A lysine on one helix of the target sits in the middle of this binding site, paired with the antibody's aspartates and flanked by its aromatic rings. The target is a Cro/CI family transcriptional regulator from Pseudomonadota, possibly a single domain of it, and the binder is an antibody Fv. Every structure and every effect on binding described here is computed, not measured.

Target sequence: MEELKHFLNSLSLKEQRDFAERCGTTLGYLRKSISKKSILGAEICVAIERESKGEVTRKHLVPHWEFRWPELIE

Starting design: VH: EVQLVESGGGLVQPGGSLRLSCAASGFTFSKADMNWVRQAPGKGLEWVGQIDAKPFKGTTHYAESVKGRFTISRDDSKNSLYLQMNSLKTEDTAVYYCARINIEEWLGIDYWGQGTTVTVSS VL: DIVMTQTPLSLSVTPGQPASISCKSSQSLKNDFNYTRLNWVLQKPGQSPQRLIYEASNRFSGVPDRFSGSGSGTDFTLKISRVEAEDVGVYYCMQVGRNITFGQGTKLEIK

The two are predicted to dock like this:
Amino acid sequence: MEELKHFLNSLSLKEQRDFAERCGTTLGYLRKSISKKSILGAEICVAIERESKGEVTRKHLVPHWEFRWPELIE
Amino acid sequence: EVQLVESGGGLVQPGGSLRLSCAASGFTFSKADMNWVRQAPGKGLEWVGQIDAKPFKGTTHYAESVKGRFTISRDDSKNSLYLQMNSLKTEDTAVYYCARINIEEWLGIDYWGQGTTVTVSS
Amino acid sequence: DIVMTQTPLSLSVTPGQPASISCKSSQSLKNDFNYTRLNWVLQKPGQSPQRLIYEASNRFSGVPDRFSGSGSGTDFTLKISRVEAEDVGVYYCMQVGRNITFGQGTKLEIK
């Protein structure tokens, strides 16, 4: 979640809203999720990784990501 | 049109209990953080507490002045917010407002009800 | 708890003249997200509170452009460029963090 926070802080407000929309969510939802350290849904996590061009990964977003995506275990 | 309608206010003795309700309409209730805010006669606004929207597991938060005495709950199937007030004190006398934060924007309180009056007096 | 302090507590303004209300927080409201959840709220006589400003400087939909907010950190200001009779009421600043706290209110009257 810190990686997502840092990534969003590198963007303008308009860019942040556009990013959230491309991820299928809203900026308010992302901001509250970061603040509460809530685990985002799997589809939103994949979208964040795609739309950030890998700067924020599913491994960054989810503690114990191995249970959700065992295929990513090296 | 967003509407919030509080009910259940009345006169109660110190140490008594009272349950307030807020009926919501015109929005997706389960996507709102719901708040109680009170205003003592001739005084300013004071936050009482919040219950988170469904995606955030309905977690509750309370002002220190009411912790352990007040309980916030919600019933998303009835679009209803509740405030159970126990061990009431005279300083709890106020108009109680139901207030919404839309989590999709998460900007702050955007809609308020008309309020219901609670009087705690012996 | 974050204490919000408003000045003045009462303000009397000739119609058409500007008004300015200050709000100071006991702690910085600037967070790691480069935004500040500082709101302004108006309660007109006999009415429930209504929204005005979010994130210190943005008007909610339907709020007239004569209302403007500014500030960051601990110091915030609400300005009304030309006061109208319908602007009478009590103005509160409000921070939205771990909890919600309000300023004491500033009563605006027409003289």

Residues are numbered sequentially along each chain, not by an antibody scheme. Binder residues carry VH or VL, and all others belong to the target.

The central lysine is K32, which forms salt bridges with VH D33 and VH D52 and lies against VH F56 and VH W106. Nearby, the target's R31 and K36 add more positive charge, while CDR-L1 reaches K5 and N9 on another helix. Each trial makes a change to the reference, the best design so far, and is compared with it.

## Trial 1: VH D52S

What happens when serine replaces an aspartate in CDR-H2? VH D52S scores below the starting design, which remains the reference. The aspartate forms salt bridges with the target's K32 and K36, which a short, neutral serine cannot do. Lost charge pairing is the likely cause, but the variant's placement on the target is too uncertain to tell.

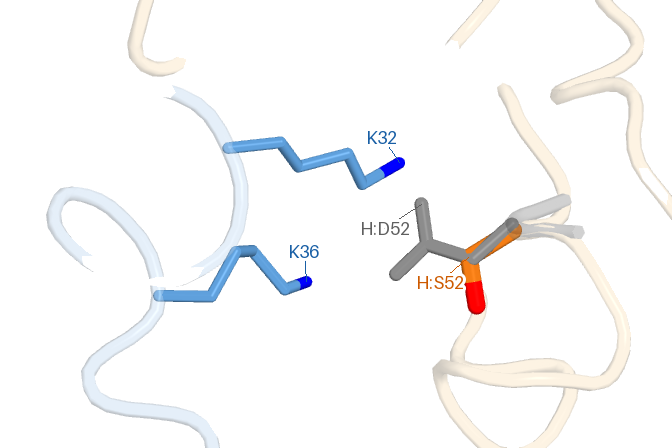
VH D52S is laid onto the reference pose beside K32 and K36, with the old side chain gray, the new one orange and target residues blue. Each close-up shows one of several predicted models, with close polar atoms joined by dashes; the text goes by what most predictions agree on, which may be fewer bonds.

## Trial 2: VL F33L

How does leucine compare with phenylalanine in CDR-L1? VL F33L comes out ahead in the prediction and becomes the reference. Phenylalanine rests against the target's K5 and I34, and leucine keeps those contacts while also reaching L8. A branched hydrophobic side chain may fit between these helices more comfortably than a flat ring.

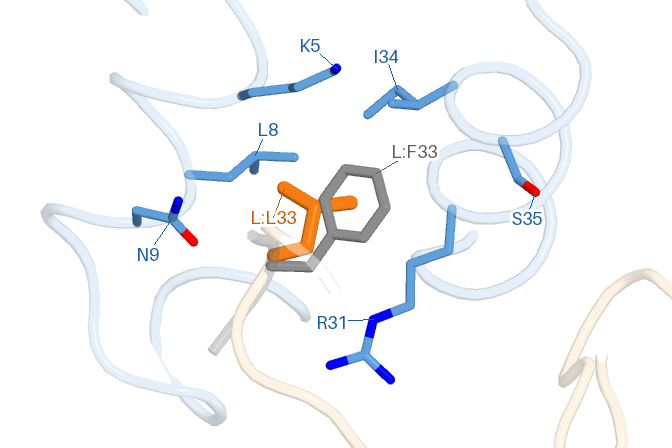
VL F33L is shown with target residues including K5, L8 and I34.

## Trial 3: VL N31E

What does an added negative charge in CDR-L1 do? VL N31E is predicted to strengthen binding and is carried forward. Asparagine has no consistent contact with the target, and glutamate only grazes S35, while VH F56 loses its packing against K36. These contacts hardly explain the gain, though an acid may suit such a positively charged surface.

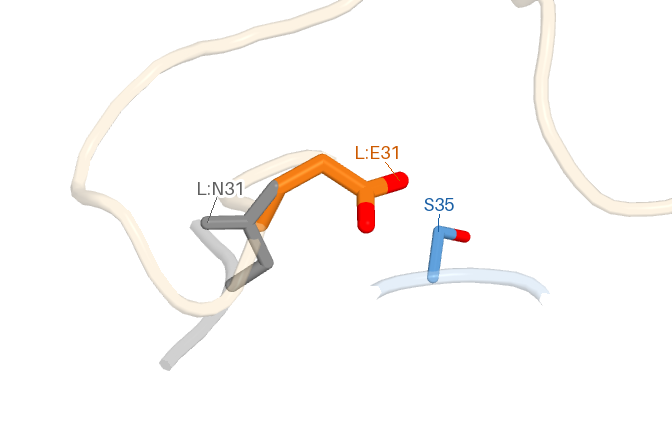
VL N31E appears beside the target's S35.

## Trial 4: VL D32H

Can histidine stand in for the neighbouring aspartate? With VL D32H the modelled interface deteriorates sharply, so the aspartate stays. Histidine still lies against the target's K5 and keeps the backbone hydrogen bond to N9, but the salt bridge with K5 disappears. That charge pair seems to matter much more than the contact VL L33 gains with R31.

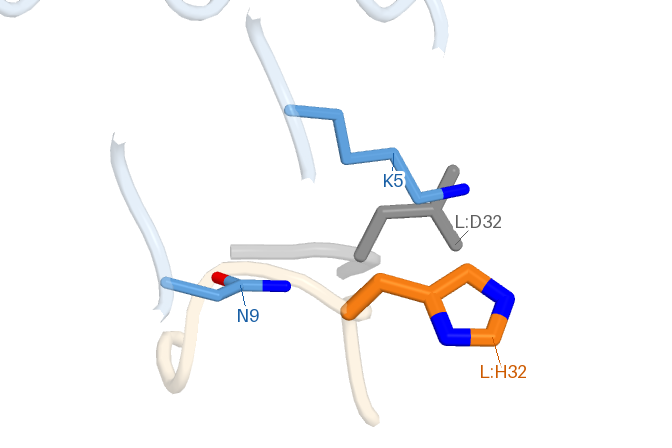
VL D32H is drawn with K5 and N9 of the target.

## Trial 5: VH F56Y

What follows from adding a hydroxyl to the CDR-H2 phenylalanine? VH F56Y scores far below the reference and is set aside. Tyrosine retains the packing against the target's Y29, K32, S33 and S38, and adds hydrogen bonds to S33 and the backbone of Y29. The contacts do not account for the drop. Possibly the new bonds fail to repay the cost of taking the hydroxyl out of water.

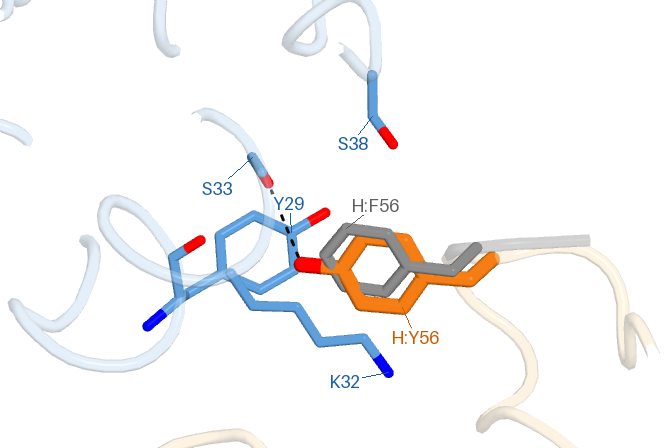
The target's Y29, K32, S33 and S38 are shown around VH F56Y.

## Trial 6: VH W106F

How does a smaller aromatic ring fare in CDR-H3? The predicted effect of VH W106F is strongly negative, and tryptophan is retained. Its broad ring system covers G28, R31, K32 and S35 along the target helix, whereas phenylalanine no longer reaches S35. VL L33 picks up a contact with R31, but this apparently cannot offset the reduced coverage.

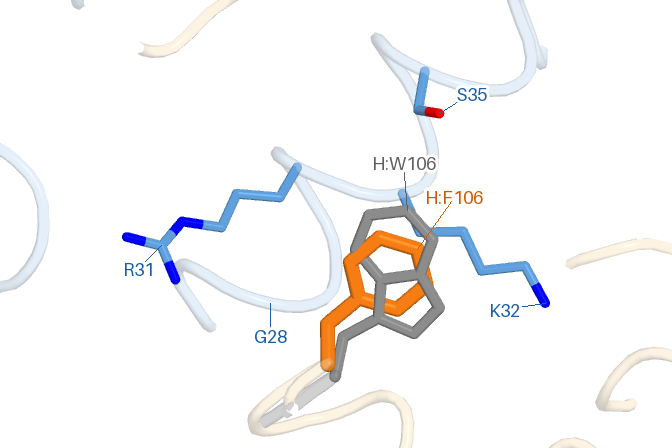
VH W106F is shown against target residues G28, R31, K32 and S35.

## Trial 7: VL R98G

What if an arginine in CDR-L3 loses its side chain altogether? The modelled interface improves with VL R98G, which joins VL F33L+N31E in the reference. Arginine and glycine alike only brush the target's K36, but VH W106 now packs against that lysine. Removing a bulky positive group may relieve repulsion and let K36 settle against the tryptophan.

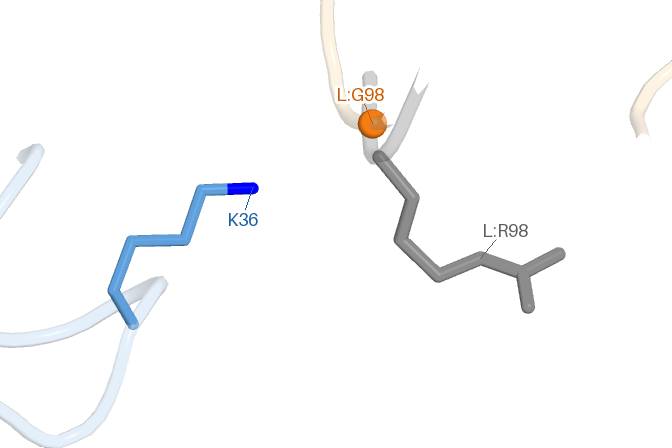
VL R98G appears next to the target's K36.

## Trial 8: VL L33T

How does threonine do in place of the CDR-L1 leucine? VL L33T comes out far behind in the prediction and is dropped. In the current reference, leucine packs against the target's K5 and L8, while threonine merely skims K5, N9, R31 and I34. It is probably too short and polar for this patch. VH W106 also loses K36, and VL E31 loses a hydrogen bond that it makes to S35 in this reference.

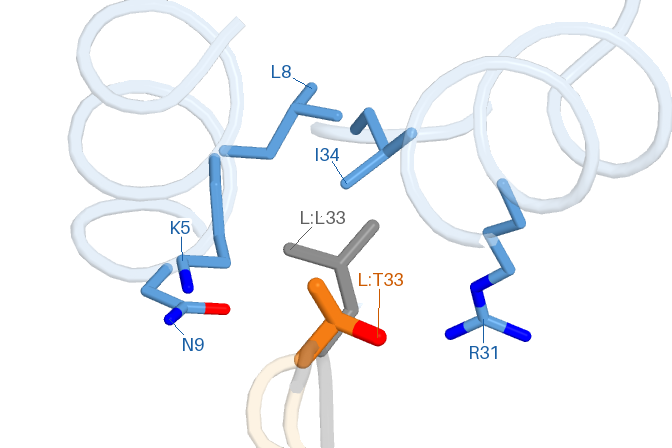
VL L33T is drawn with the target's K5, L8, N9, R31 and I34.

## Trial 9: VL L33F

What does the original phenylalanine do in this newer background? VL L33F is predicted to weaken binding greatly, so leucine stays. The ring touches more of the target, adding N9, R31 and I34 to K5 and L8, and its backbone hydrogen bonds to N9. However, VH W106 parts from K36 and VL E31 loses its bond to S35. Accommodating the ring may shift the rest of the interface, in keeping with the earlier preference for leucine.

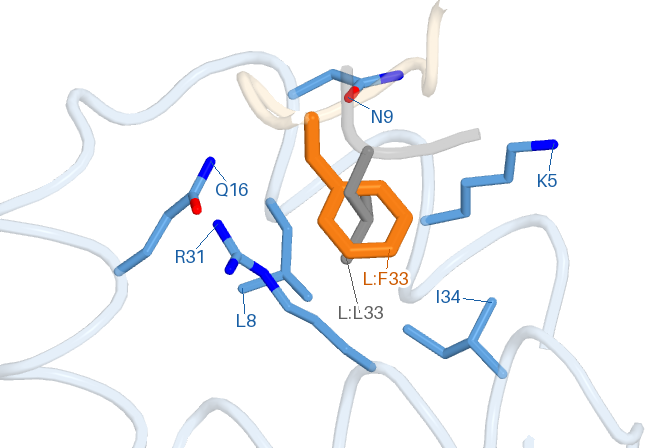
VL L33F is shown among target residues including K5, L8, N9, R31 and I34.

## Trial 10: VH W106Y

Can tyrosine take over from the CDR-H3 tryptophan? VH W106Y scores far below the reference and is not kept. Tyrosine holds on to the target's G28, R31 and K32 but gives up S35 and K36, while VL L33 gains I34. Phenylalanine falls short in a similar way, which suggests that this stretch of helix needs the full span of tryptophan.

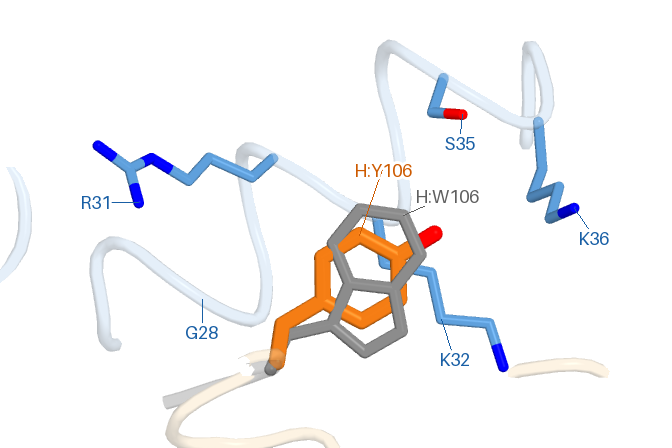
VH W106Y appears with G28, R31, K32, S35 and K36 of the target.

## Trial 11: VL E31K

What comes of reversing a charge in CDR-L1? VL E31K has a large negative predicted effect, and glutamate remains. The glutamate hydrogen bonds to the target's S35, whereas lysine finds no lasting partner. Elsewhere, VH W106 loses K36 and VL L33 gains R31. Glutamate ranks above both asparagine and lysine here, consistent with a preference for negative charge near this basic helix.

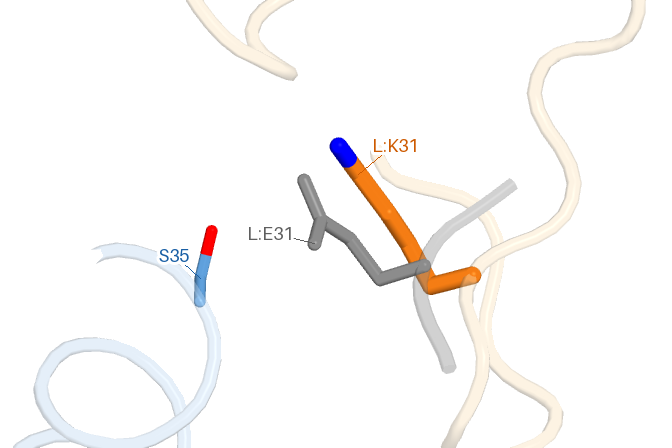
VL E31K is shown near the target's S35.

## Trial 12: VL Y35I

Does it matter whether the CDR-L1 tyrosine becomes aliphatic? VL Y35I comes out behind in the prediction, leaving the reference unchanged. Either side chain lies against the target's R31. VL L33 gains R31 and I34 while VH W106 loses K36, so the contacts give no clear cause. An aromatic face may suit the flat, charged end of arginine better than isoleucine does.

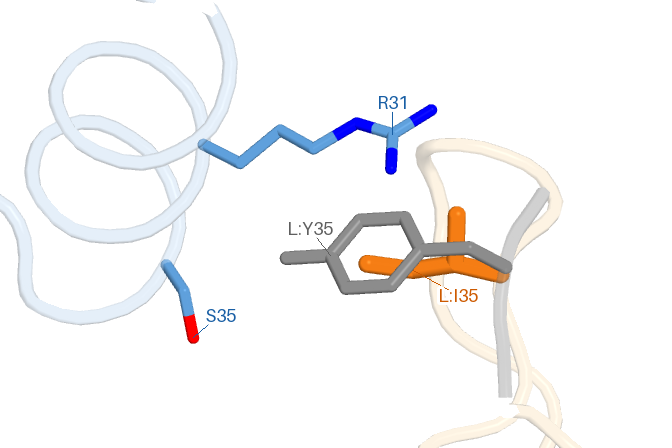
VL Y35I is drawn beside target residues R31 and S35.

## Trial 13: VH D52Y

What happens when a large ring replaces the CDR-H2 aspartate? The modelled interface deteriorates severely with VH D52Y, and the change is discarded. In this reference the aspartate forms a salt bridge with the target's K32, and tyrosine offers only packing against it. Since both a small and a large neutral residue lose here, the negative charge is probably what counts.

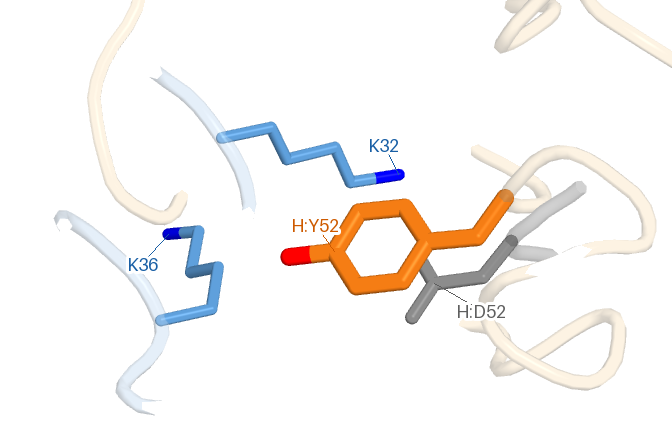
VH D52Y is shown with the target's K32 and K36.

## Trial 14: VL L33E

How does another acid in CDR-L1 fare, this time in place of leucine? VL L33E scores far below the reference, which keeps its leucine. Packing against the target's K5 and L8 gives way to glancing contact with K5 and N9. VL D32 also loses its backbone hydrogen bond to N9, and VH W106 loses K36. Even beside a lysine, this position appears to need a hydrophobic side chain.

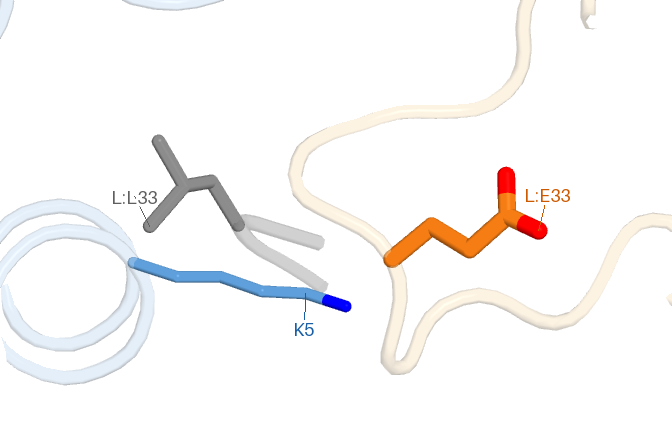
VL L33E appears by the target's K5, with the reference binder laid onto the new pose.

## Trial 15: VL D32F

What does phenylalanine do in place of the CDR-L1 aspartate? VL D32F is predicted to weaken binding substantially and is not carried forward. The ring rests on the target's K5 and N9, but without the salt bridge or the backbone hydrogen bond. The losses spread to VL L33 against L8, the bond from VL E31 to S35, and VH W106 against K36. As with histidine, packing seems a poor substitute for charge pairing with K5.

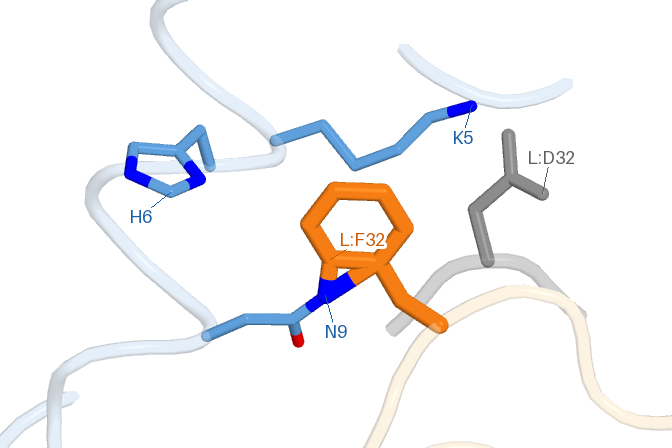
VL D32F is drawn with target residues K5, H6 and N9.

## Trial 16: VH F56H

How does a smaller, polar ring compare with the CDR-H2 phenylalanine? VH F56H comes out far behind in the prediction, so phenylalanine stays. Histidine still lies against the target's Y29 and K32, but trades packing with S33 and S38 for a hydrogen bond to S33.

Contacts also shift elsewhere. VH D33 gains packing with K32, and VH E105 gains a salt bridge with R17 and a backbone hydrogen bond to R31. Meanwhile, VH I103 loses its backbone bond with Y29 and VH E104 lets go of T26. Together with the tyrosine result, this suggests that the position prefers a nonpolar ring.

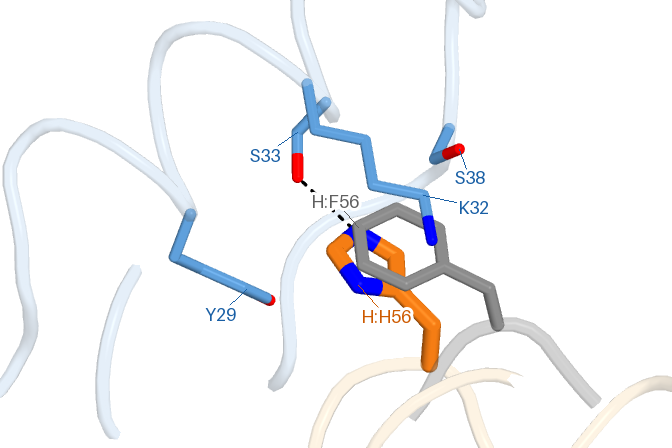
VH F56H is shown with Y29, K32, S33 and S38 of the target.

## What does this target want from a binder?

The best design overall is VL F33L+N31E+R98G, with VH unchanged. It scores far above the starting design, and its interface is predicted with confidence.

Final design: VH: EVQLVESGGGLVQPGGSLRLSCAASGFTFSKADMNWVRQAPGKGLEWVGQIDAKPFKGTTHYAESVKGRFTISRDDSKNSLYLQMNSLKTEDTAVYYCARINIEEWLGIDYWGQGTTVTVSS VL: DIVMTQTPLSLSVTPGQPASISCKSSQSLKEDLNYTRLNWVLQKPGQSPQRLIYEASNRFSGVPDRFSGSGSGTDFTLKISRVEAEDVGVYYCMQVGGNITFGQGTKLEIK

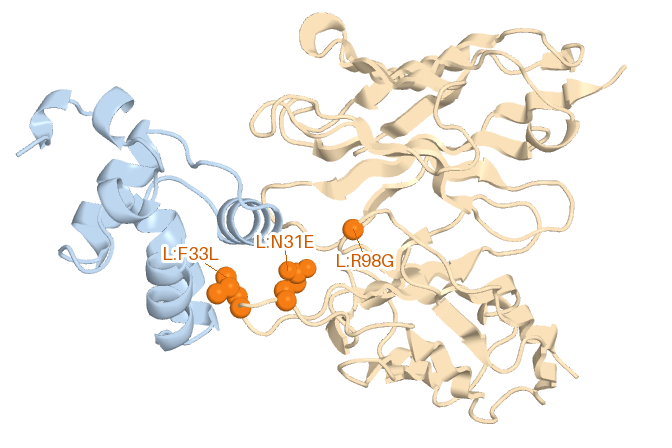
The whole final complex is shown with the target pale blue, the binder pale orange and the side chains that differ from the start as orange spheres.

The predictions favor acids facing the target's basic residues: VH D33 and VH D52 at K32, VL D32 at K5 and VL E55 at R31, with VL E31 bonding to S35 nearby. They also favor tryptophan at VH 106 to span the helix, nonpolar phenylalanine at VH 56, tyrosine at VL 35 against R31, and leucine at VL 33 against K5 and L8. Backbone hydrogen bonds from VH I103, VH E104 and VL G97 complete the modelled interface, although these positions, like VH D33 and VL E55, are not varied.

The predictions argue against positive side chains at VL 31 and VL 98, neutral replacements at VH 52 and VL 32, smaller rings at VH 106, polar rings at VH 56, and polar or bulkier residues at VL 33. On this surface they favor a close match of charge and shape over simply adding contacts.